Designing a minibinder against a Rhodobacterales HIT domain-containing protein

A methionine sits at the end of a short helix on this HIT domain-containing protein from Rhodobacterales. Its greasy neighbors include a leucine, a valine and a proline, with lysines and arginines farther out. A 78-residue, three-helix minibinder is modelled against this patch.

The target sequence: MEEPSQDRAHIYLVVSRNYLITCDICDTISDFDPVAEISVQEGHEHALVTIMPLRRIAVAFVEAGSEQVTKLKIDQAVQGRGGRLVLMGNAAEDELDGHSPRLRWPVLARPVSTRMILKQLALPQHSIRSKRCFAGLR

The starting binder: SSKSKEELEELLERMAKNLIEMPDDDEVQEKFEKLYEDFMRKKGEISAEGGEDSKEKARELFKETLEKMIQIFEEFQQ

Computed backbone of the complex, before any changes:
């Protein structure tokens, strides 16, 4: 008898060199989803290696601009795992302020609040056709 | 350094179609997880040693790791 699959914990990704913001995001995720798995990476340059083994991503918070996430294929990797991408940091904020046409993702602009983070975690962007329980079996 | 960056960009383009969806295969995932763990360990060693060429070493390690992941994925699809 094959072991039946269990409900999977949601996987969140936080990529930032800013310790304080990383802690705030991780704490907020843990409060929002107490069984969440949180993957933390300090820089976007190697984030793809962190993403590749993940089957699913709920939300990825990435300190990078639109050019960086596109060049490094972070956007495609997150999207392919069902995830939403949220940008933060100086480059992303500059794009937001300048109304860059390349900016296709929300930006957590400083000062970042718990309310802003929760809004991104709670956004109803998933498909209505999403399965209630997805088994990782065969 | 410029040549290494160009090689990484070419590698990323080769991977582009494969980044949309992770194969739903436990053996592939286990291999990817092992590659990730090896990457993190070696990256930590590079950081601990320091030196002027630490960034270049980390970039080369990243490229090597992606090449291995691509090879695993391509073998899975055959």
């Amino acid at each position: 008898m094959e072991e039946p699959s269990q409900d999977r914990a949601h996987i969140y990704l936080v990529v930032s060199r800013n310790y304080l913001i990383t802690c705030d995001i991780c704490d907020t995720i843990s409060d929002f989803d107490p069984v969440a798995e949180i993957s933390v990476q300090e820089g976007h340059e190697h984030a793809l290696v962190t993403i590749m083994p993940l089957r699913r991503i709920a939300v990825a918070f990435v300190e990078a601009g639109s050019e960086q996430v596109t060049k490094l294929k972070i956007d495609q990797a997150v999207q392919g795992r069902g995830g939403r991408l949220v940008l933060m940091g100086n480059a992303a904020e500059d794009e937001l302020d300048g109304h860059s046409p390349r900016l296709r993702w929300p930006v957590l602009a400083r000062p970042v609040s718990t309310r802003m983070i929760l809004k991104q975690l709670a956004l109803p962007q998933h498909s209505i056709r999403s399965k209630r329980c997805f088994a990782g079996l065969r | 350094s410029s040549k290494s960056k160009e090689e990484l960009e070419e590698l990323l383009e080769r991977m582009a179609k494969n980044l949309i969806e992770m194969p739903d295969d436990d053996e592939v995932q286990e291999k990817f997880e092992k590659l990730y763990e090896d990457f993190m360990r070696k990256k930590g060693e590079i950081s601990a040693e320091g030196g002027e060429d630490s960034k270049e070493k980390a970039r080369e390690l990243f490229k090597e790791t992606l090449e291995k992941m691509i090879q695993i994925f391509e073998e899975f699809q055959q």

All structures and binding effects here are computed, and only experiments could confirm them. Every swap is made in the binder, and each variant is compared with the parent sequence, the best design up to that point.

1. Q: What's F32M+F62M likely to do to binding? A: Likely diminish it. In the parent sequence, F32 on helix 2 rests against the target's M52 and P53, while F62 on helix 3 covers its H46, L48 and V49. The variant has no reliable docked position. Flexible methionines may be poor substitutes for broad, rigid rings, though neither swap is tested alone.

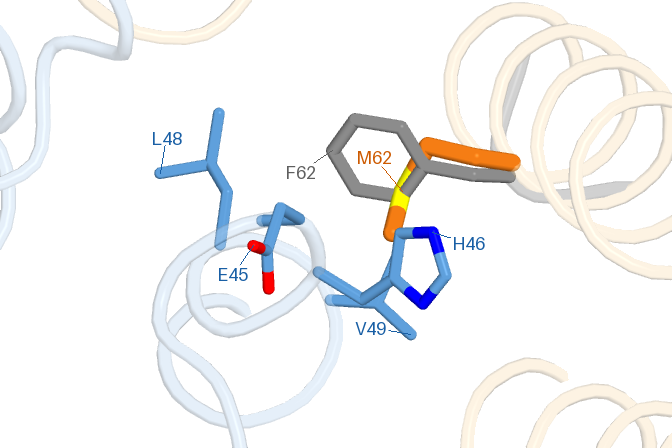
F62M, overlaid on the earlier pose near E45, H46, L48 and V49, with the old side chain gray, the new one orange and target residues blue. Dashes in these pictures mark polar contacts in a single prediction; the text goes by what most predictions agree on, which may be fewer bonds.

2. Q: If we introduce F39W, does predicted binding go down? A: No, it goes up. On helix 2, tryptophan keeps phenylalanine's contacts with the target's H46 and V49 and also reaches Q41, so the larger ring plausibly covers more surface. The pose shifts too: binder L12 moves from target L72 to E45 and L48, binder A16 picks up L72, and polar links to target K73 and R55 are lost. F39W joins the parent sequence.

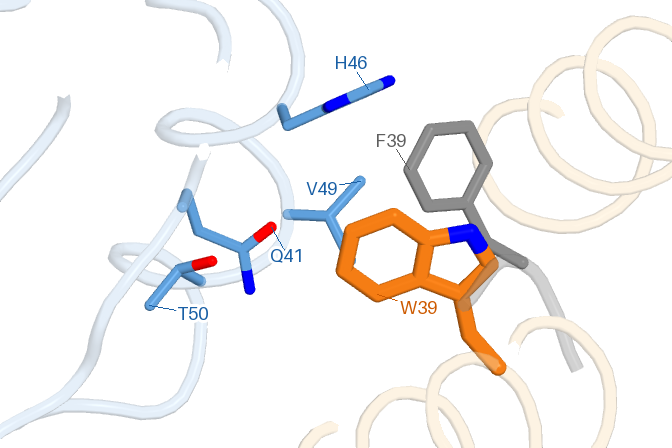
F39W beside target Q41, H46, V49 and T50.

3. Q: Does D26N improve predicted binding? A: No, it's roughly neutral. D26, on helix 2, forms a salt bridge with the target's R55, and asparagine replaces that with a hydrogen bond. A neutral polar partner seems to serve this arginine about as well. D26 stays.

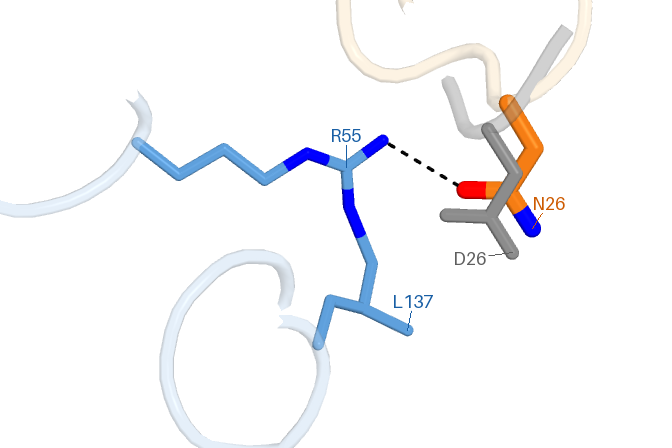
D26N with target R55 and L137.

4. Q: If I20A were the only change, would predicted binding remain the same? A: Yes, just about. Isoleucine on helix 1 lies against the target's K73, Q76 and A77, while alanine only grazes the first two. Hydrogen bonds from binder L19's backbone to target R81 and from binder Y36 to target S39 also disappear. These contacts apparently matter little here, but with no gain, I20 stays.

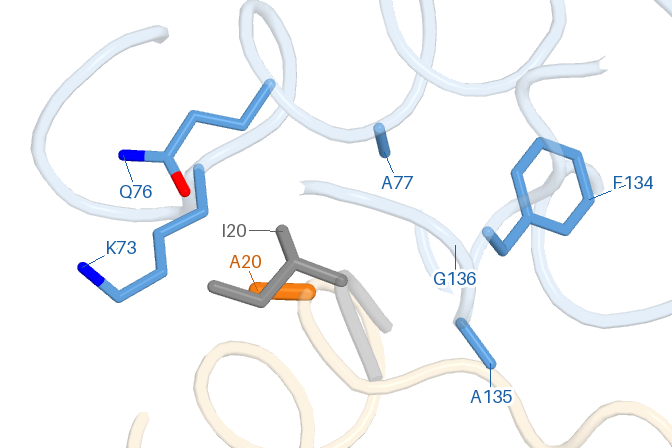
I20A near target K73, Q76 and A77.

5. Q: Should E33V+I72V go into the next round? A: Yes; the pair is predicted to boost binding and enters the parent sequence. Position 33 on helix 2 touches the target's P53 before and after, and valine may suit that nonpolar ring better than charged glutamate. Position 72 on helix 3 has no stable target contact either way. The credit can't be divided between them.

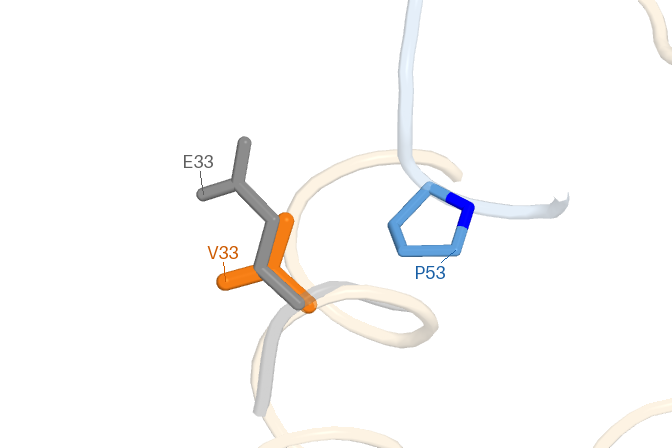
E33V next to target P53.

6. Q: What's L66W likely to do to binding? A: Likely diminish it a great deal. L66 on helix 3 sits against the target's V49, and with tryptophan there the binder finds no dependable pose. The large ring may crowd the interface or the binder's own core.

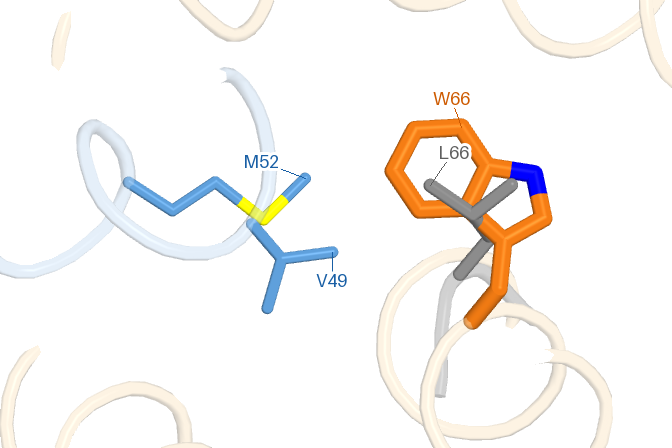
L66W near target V49 and M52.

7. Q: With E6K+E9Y, does predicted binding go down? A: Yes, it drops. Neither helix 1 position holds a lasting contact with the target, before or after, so contacts don't explain the loss. Removing two negative charges near a target lysine might play a part.

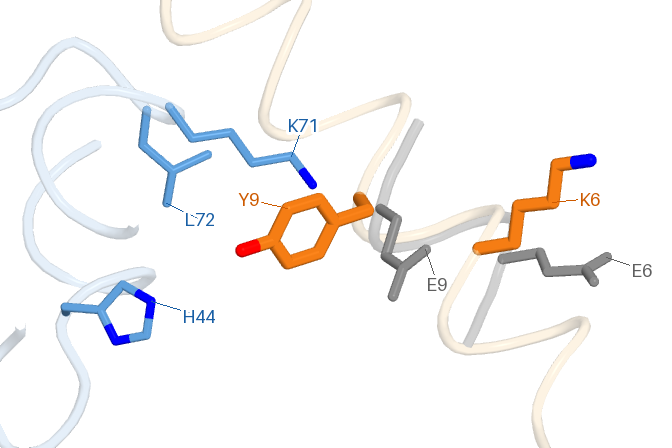
E9Y and E6K with target H44, K71 and L72.

8. Q: Does N18V+I20M improve predicted binding? A: No, it makes it much worse. On helix 1, valine presses on the target's M52, which asparagine only brushed, while methionine keeps target K73 and Q76 but loses A77. Binder E9 gains a salt bridge to target K71, and binder L19 loses its backbone bond to target R81. Since I20A was tolerated, the helix-unfriendly valine is a suspect, but neither swap is isolated.

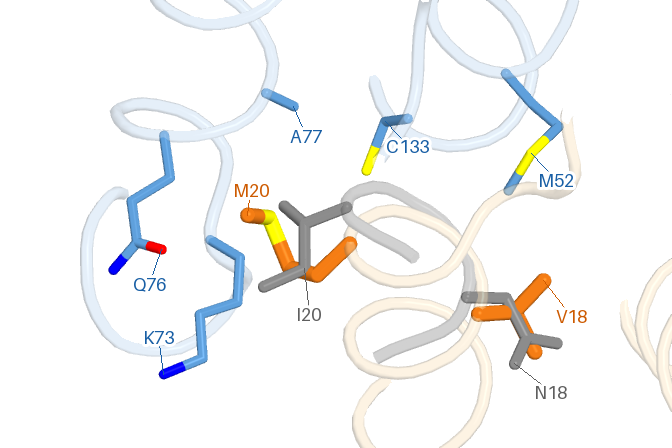
I20M and N18V around target M52, K73, Q76 and A77.

9. Q: If M15L were the only change, would predicted binding remain the same? A: No, it would decrease. M15 on helix 1 spans the target's L48 and M52, whereas leucine reaches only M52. Binder Y36 gains a hydrogen bond to target Q41, but the L19 backbone bond and I20's contact with target A77 go. Methionine's longer, unbranched chain probably fits this spot better.

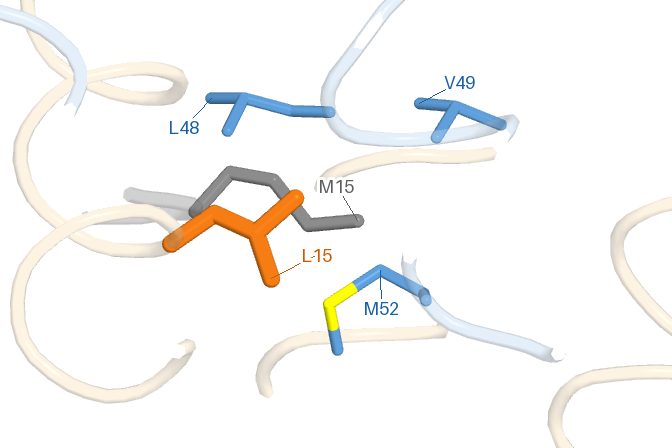
M15L against target L48, V49 and M52.

10. Q: Should P23R+D24Y be carried forward? A: No; it is predicted to undermine binding badly. In the loop after helix 1, D24 pairs with the target's R55 and leans on F134, while tyrosine merely skims target M52. Arginine loses proline's faint touch on F134, and binder I20 slips off target A77. The lost salt bridge, an added positive charge and a looser loop could each contribute.

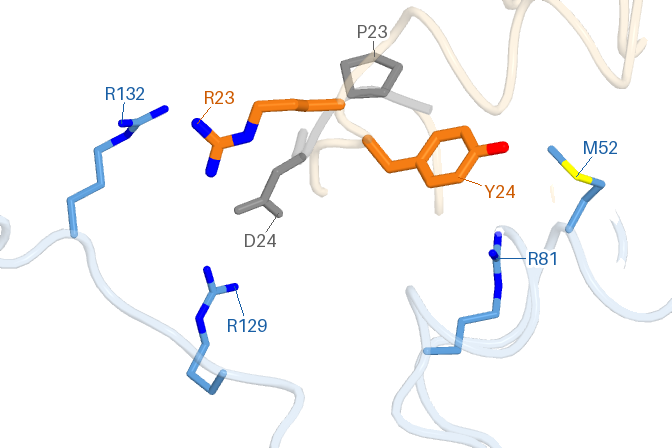
D24Y and P23R, with the old binder overlaid on the new pose, near target M52, R81, R129 and R132.

11. Q: What's Y36F likely to do to binding? A: Likely almost nothing. Either ring on helix 2 covers the target's V49, T50 and P53, so the hydroxyl looks dispensable in this parent sequence. Binder M22 and F73 pick up target R81 and M52, respectively, while binder I20 loses target A77. Y36 stays.

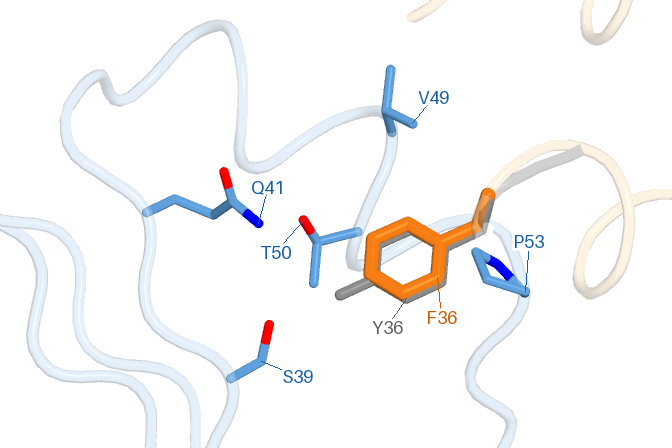
Y36F among target S39, Q41, V49, T50 and P53.

12. Q: If we introduce L19F, does predicted binding go down? A: Yes, it drops. L19 on helix 1 nestles among the target's L48, I51, M52 and A77, and its backbone hydrogen-bonds to R81. Phenylalanine touches all five but loses that bond. I20A lost it at no clear cost, so the ring's bulk is the likelier problem.

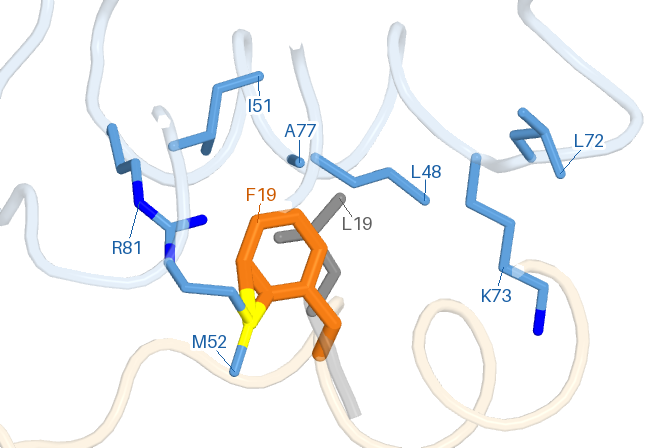
L19F among target L48, I51, M52, A77 and R81.

13. Q: Does V28T improve predicted binding? A: Yes, and it joins the parent sequence. Neither residue at this helix 2 position has a steady hold on the target, though binder M22 now settles against target R81. Threonine is similar in size but polar, and might subtly adjust the nearby loop. Any benefit appears indirect.

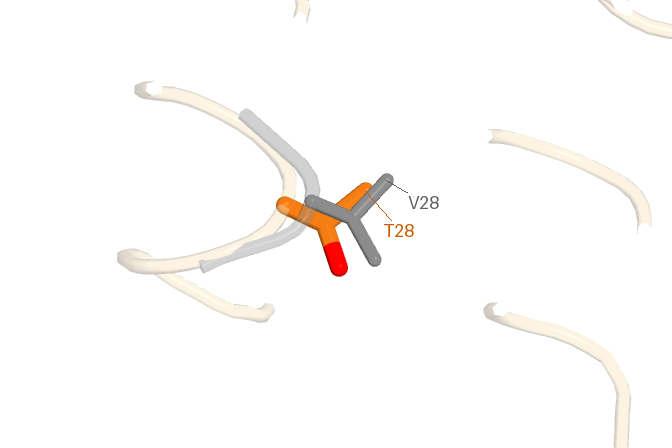
V28T, with no target residue close enough to draw.

14. Q: If E9Y were the only change, would predicted binding remain the same? A: No, it would decrease. Glutamate on helix 1 hardly meets the target's K71, while tyrosine lies against it and adds a hydrogen bond. The extra contact doesn't pay off, perhaps because a negative charge near that lysine is worth more.

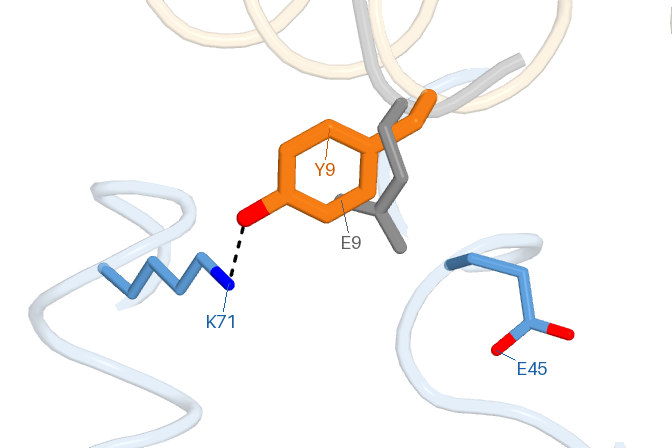
E9Y near target E45 and K71.

15. Q: Should L19F+Y36F go into the next round? A: No; it is predicted to weaken binding sharply. F19 again touches target R81 without the backbone bond. F36 keeps target T50 and P53 and adds V49, but cannot make tyrosine's hydrogen bond to S39. Binder E13 gains a salt bridge to target K71, while binder M22 leaves target R81. The earlier single swaps cast suspicion on L19F.

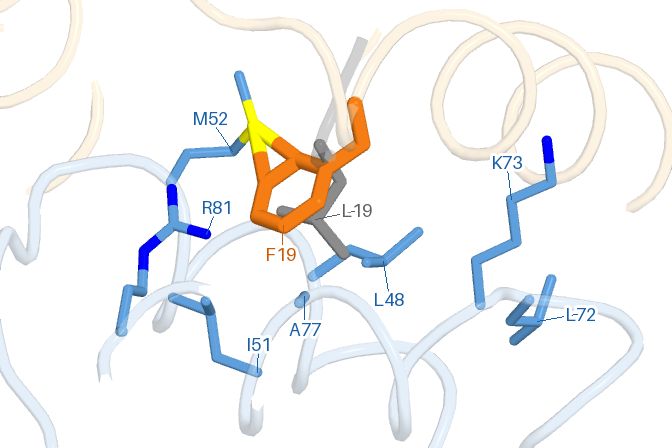
L19F with target L48, I51, M52, A77 and R81.

16. Q: What's L19F alone likely to do to binding, now that the parent sequence carries V28T? A: Likely diminish it greatly. Phenylalanine keeps the target's L48, M52 and A77 but loses I51 and the bond to R81. This swap is thus enough for a large predicted loss without Y36F, which suggests a pocket sized for leucine.

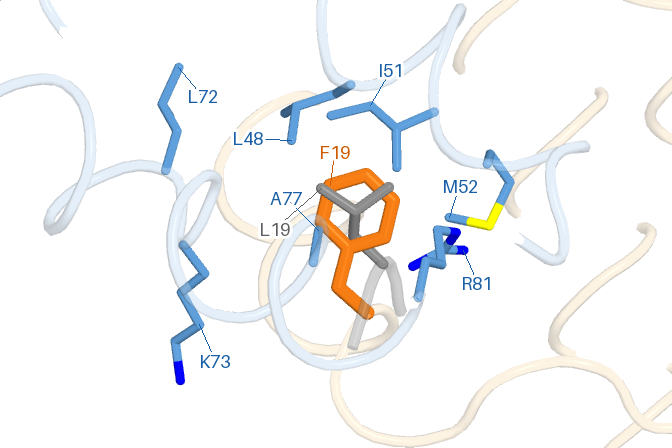
L19F near target L48, I51, M52, A77 and R81.

17. Q: With E9Y+Y36F, does predicted binding go down? A: Yes, steeply. Y9 makes no lasting target contact, F36 trades the hydrogen bond to target S39 for contact with V49, and binder L19 loses its bond to target R81. The drop exceeds that of E9Y alone, so Y36's hydroxyl may matter more in this background.

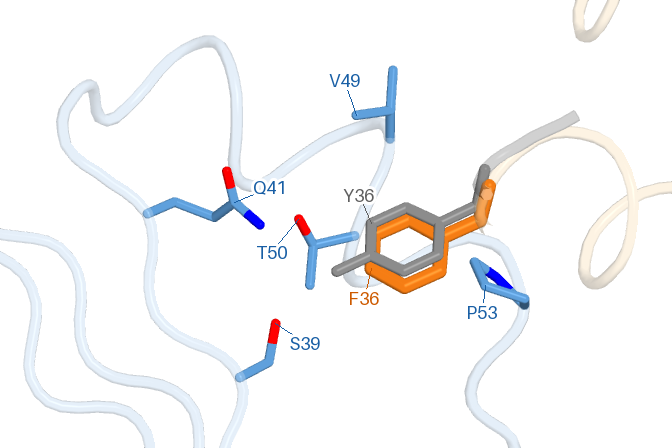
Y36F beside target S39, V49, T50 and P53.

18. Q: Does L12D improve predicted binding? A: No, it makes it far worse. L12 on helix 1 lies against the target's E45 and L48, and the aspartate variant has no trustworthy pose. A negative charge there would face a like charge and a greasy side chain, both probably unfavorable.

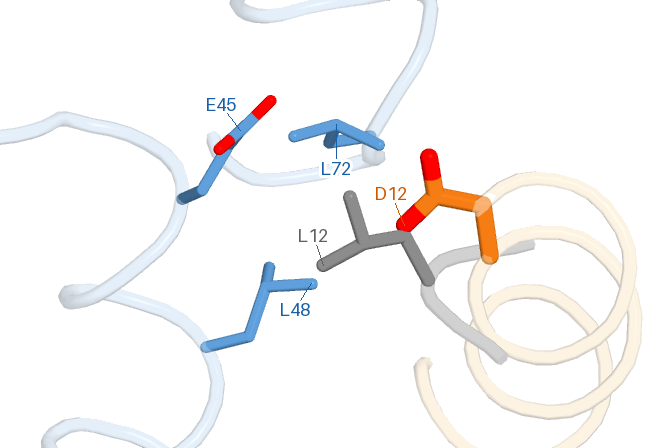
L12D, overlaid on the earlier pose, near target E45, L48 and L72.

The best design overall is variant 13, which carries V28T+E33V+F39W+I72V. It is predicted to bind far better than the starting binder, with a confidently modelled interface.

Its sequence: SSKSKEELEELLERMAKNLIEMPDDDETQEKFVKLYEDWMRKKGEISAEGGEDSKEKARELFKETLEKMIQVFEEFQQ

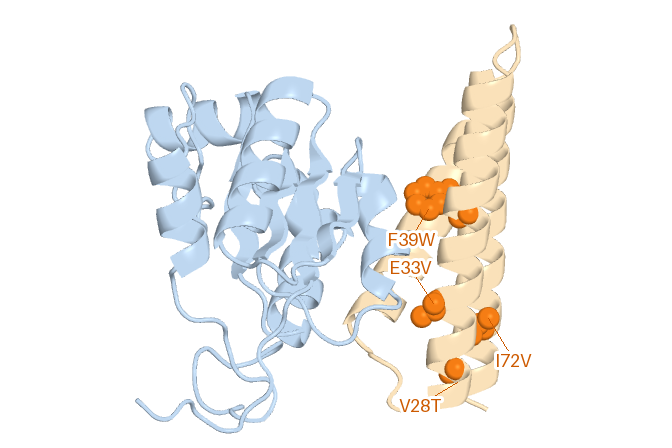
The final complex, with the target pale blue, the binder pale orange and the side chains that differ from the start as orange spheres.

So what does this target want? The predictions favor nonpolar side chains of well-matched size over its L48, V49, M52 and P53. On binder helix 1, that means leucine at 12, methionine at 15 and leucine at 19. On helices 2 and 3, they favor tryptophan at 39 to reach target Q41, leucine at 66, and aromatic rings at 32 and 62, which were tested only together. Position 36 accepts either ring in one background, but tyrosine looks safer.

Around the rim, the predictions favor keeping binder E9 and the loop's P23 and D24, and they accept aspartate or asparagine at 26 opposite target R55. Position 20 tolerates alanine. T28 appears to help indirectly, and V33 and V72 are supported only as a pair.

They argue against a negative charge at binder position 12, bulky rings at 19 or 66, tyrosine at 9 and the N18V+I20M combination. An extra contact alone is no assurance of better predicted binding.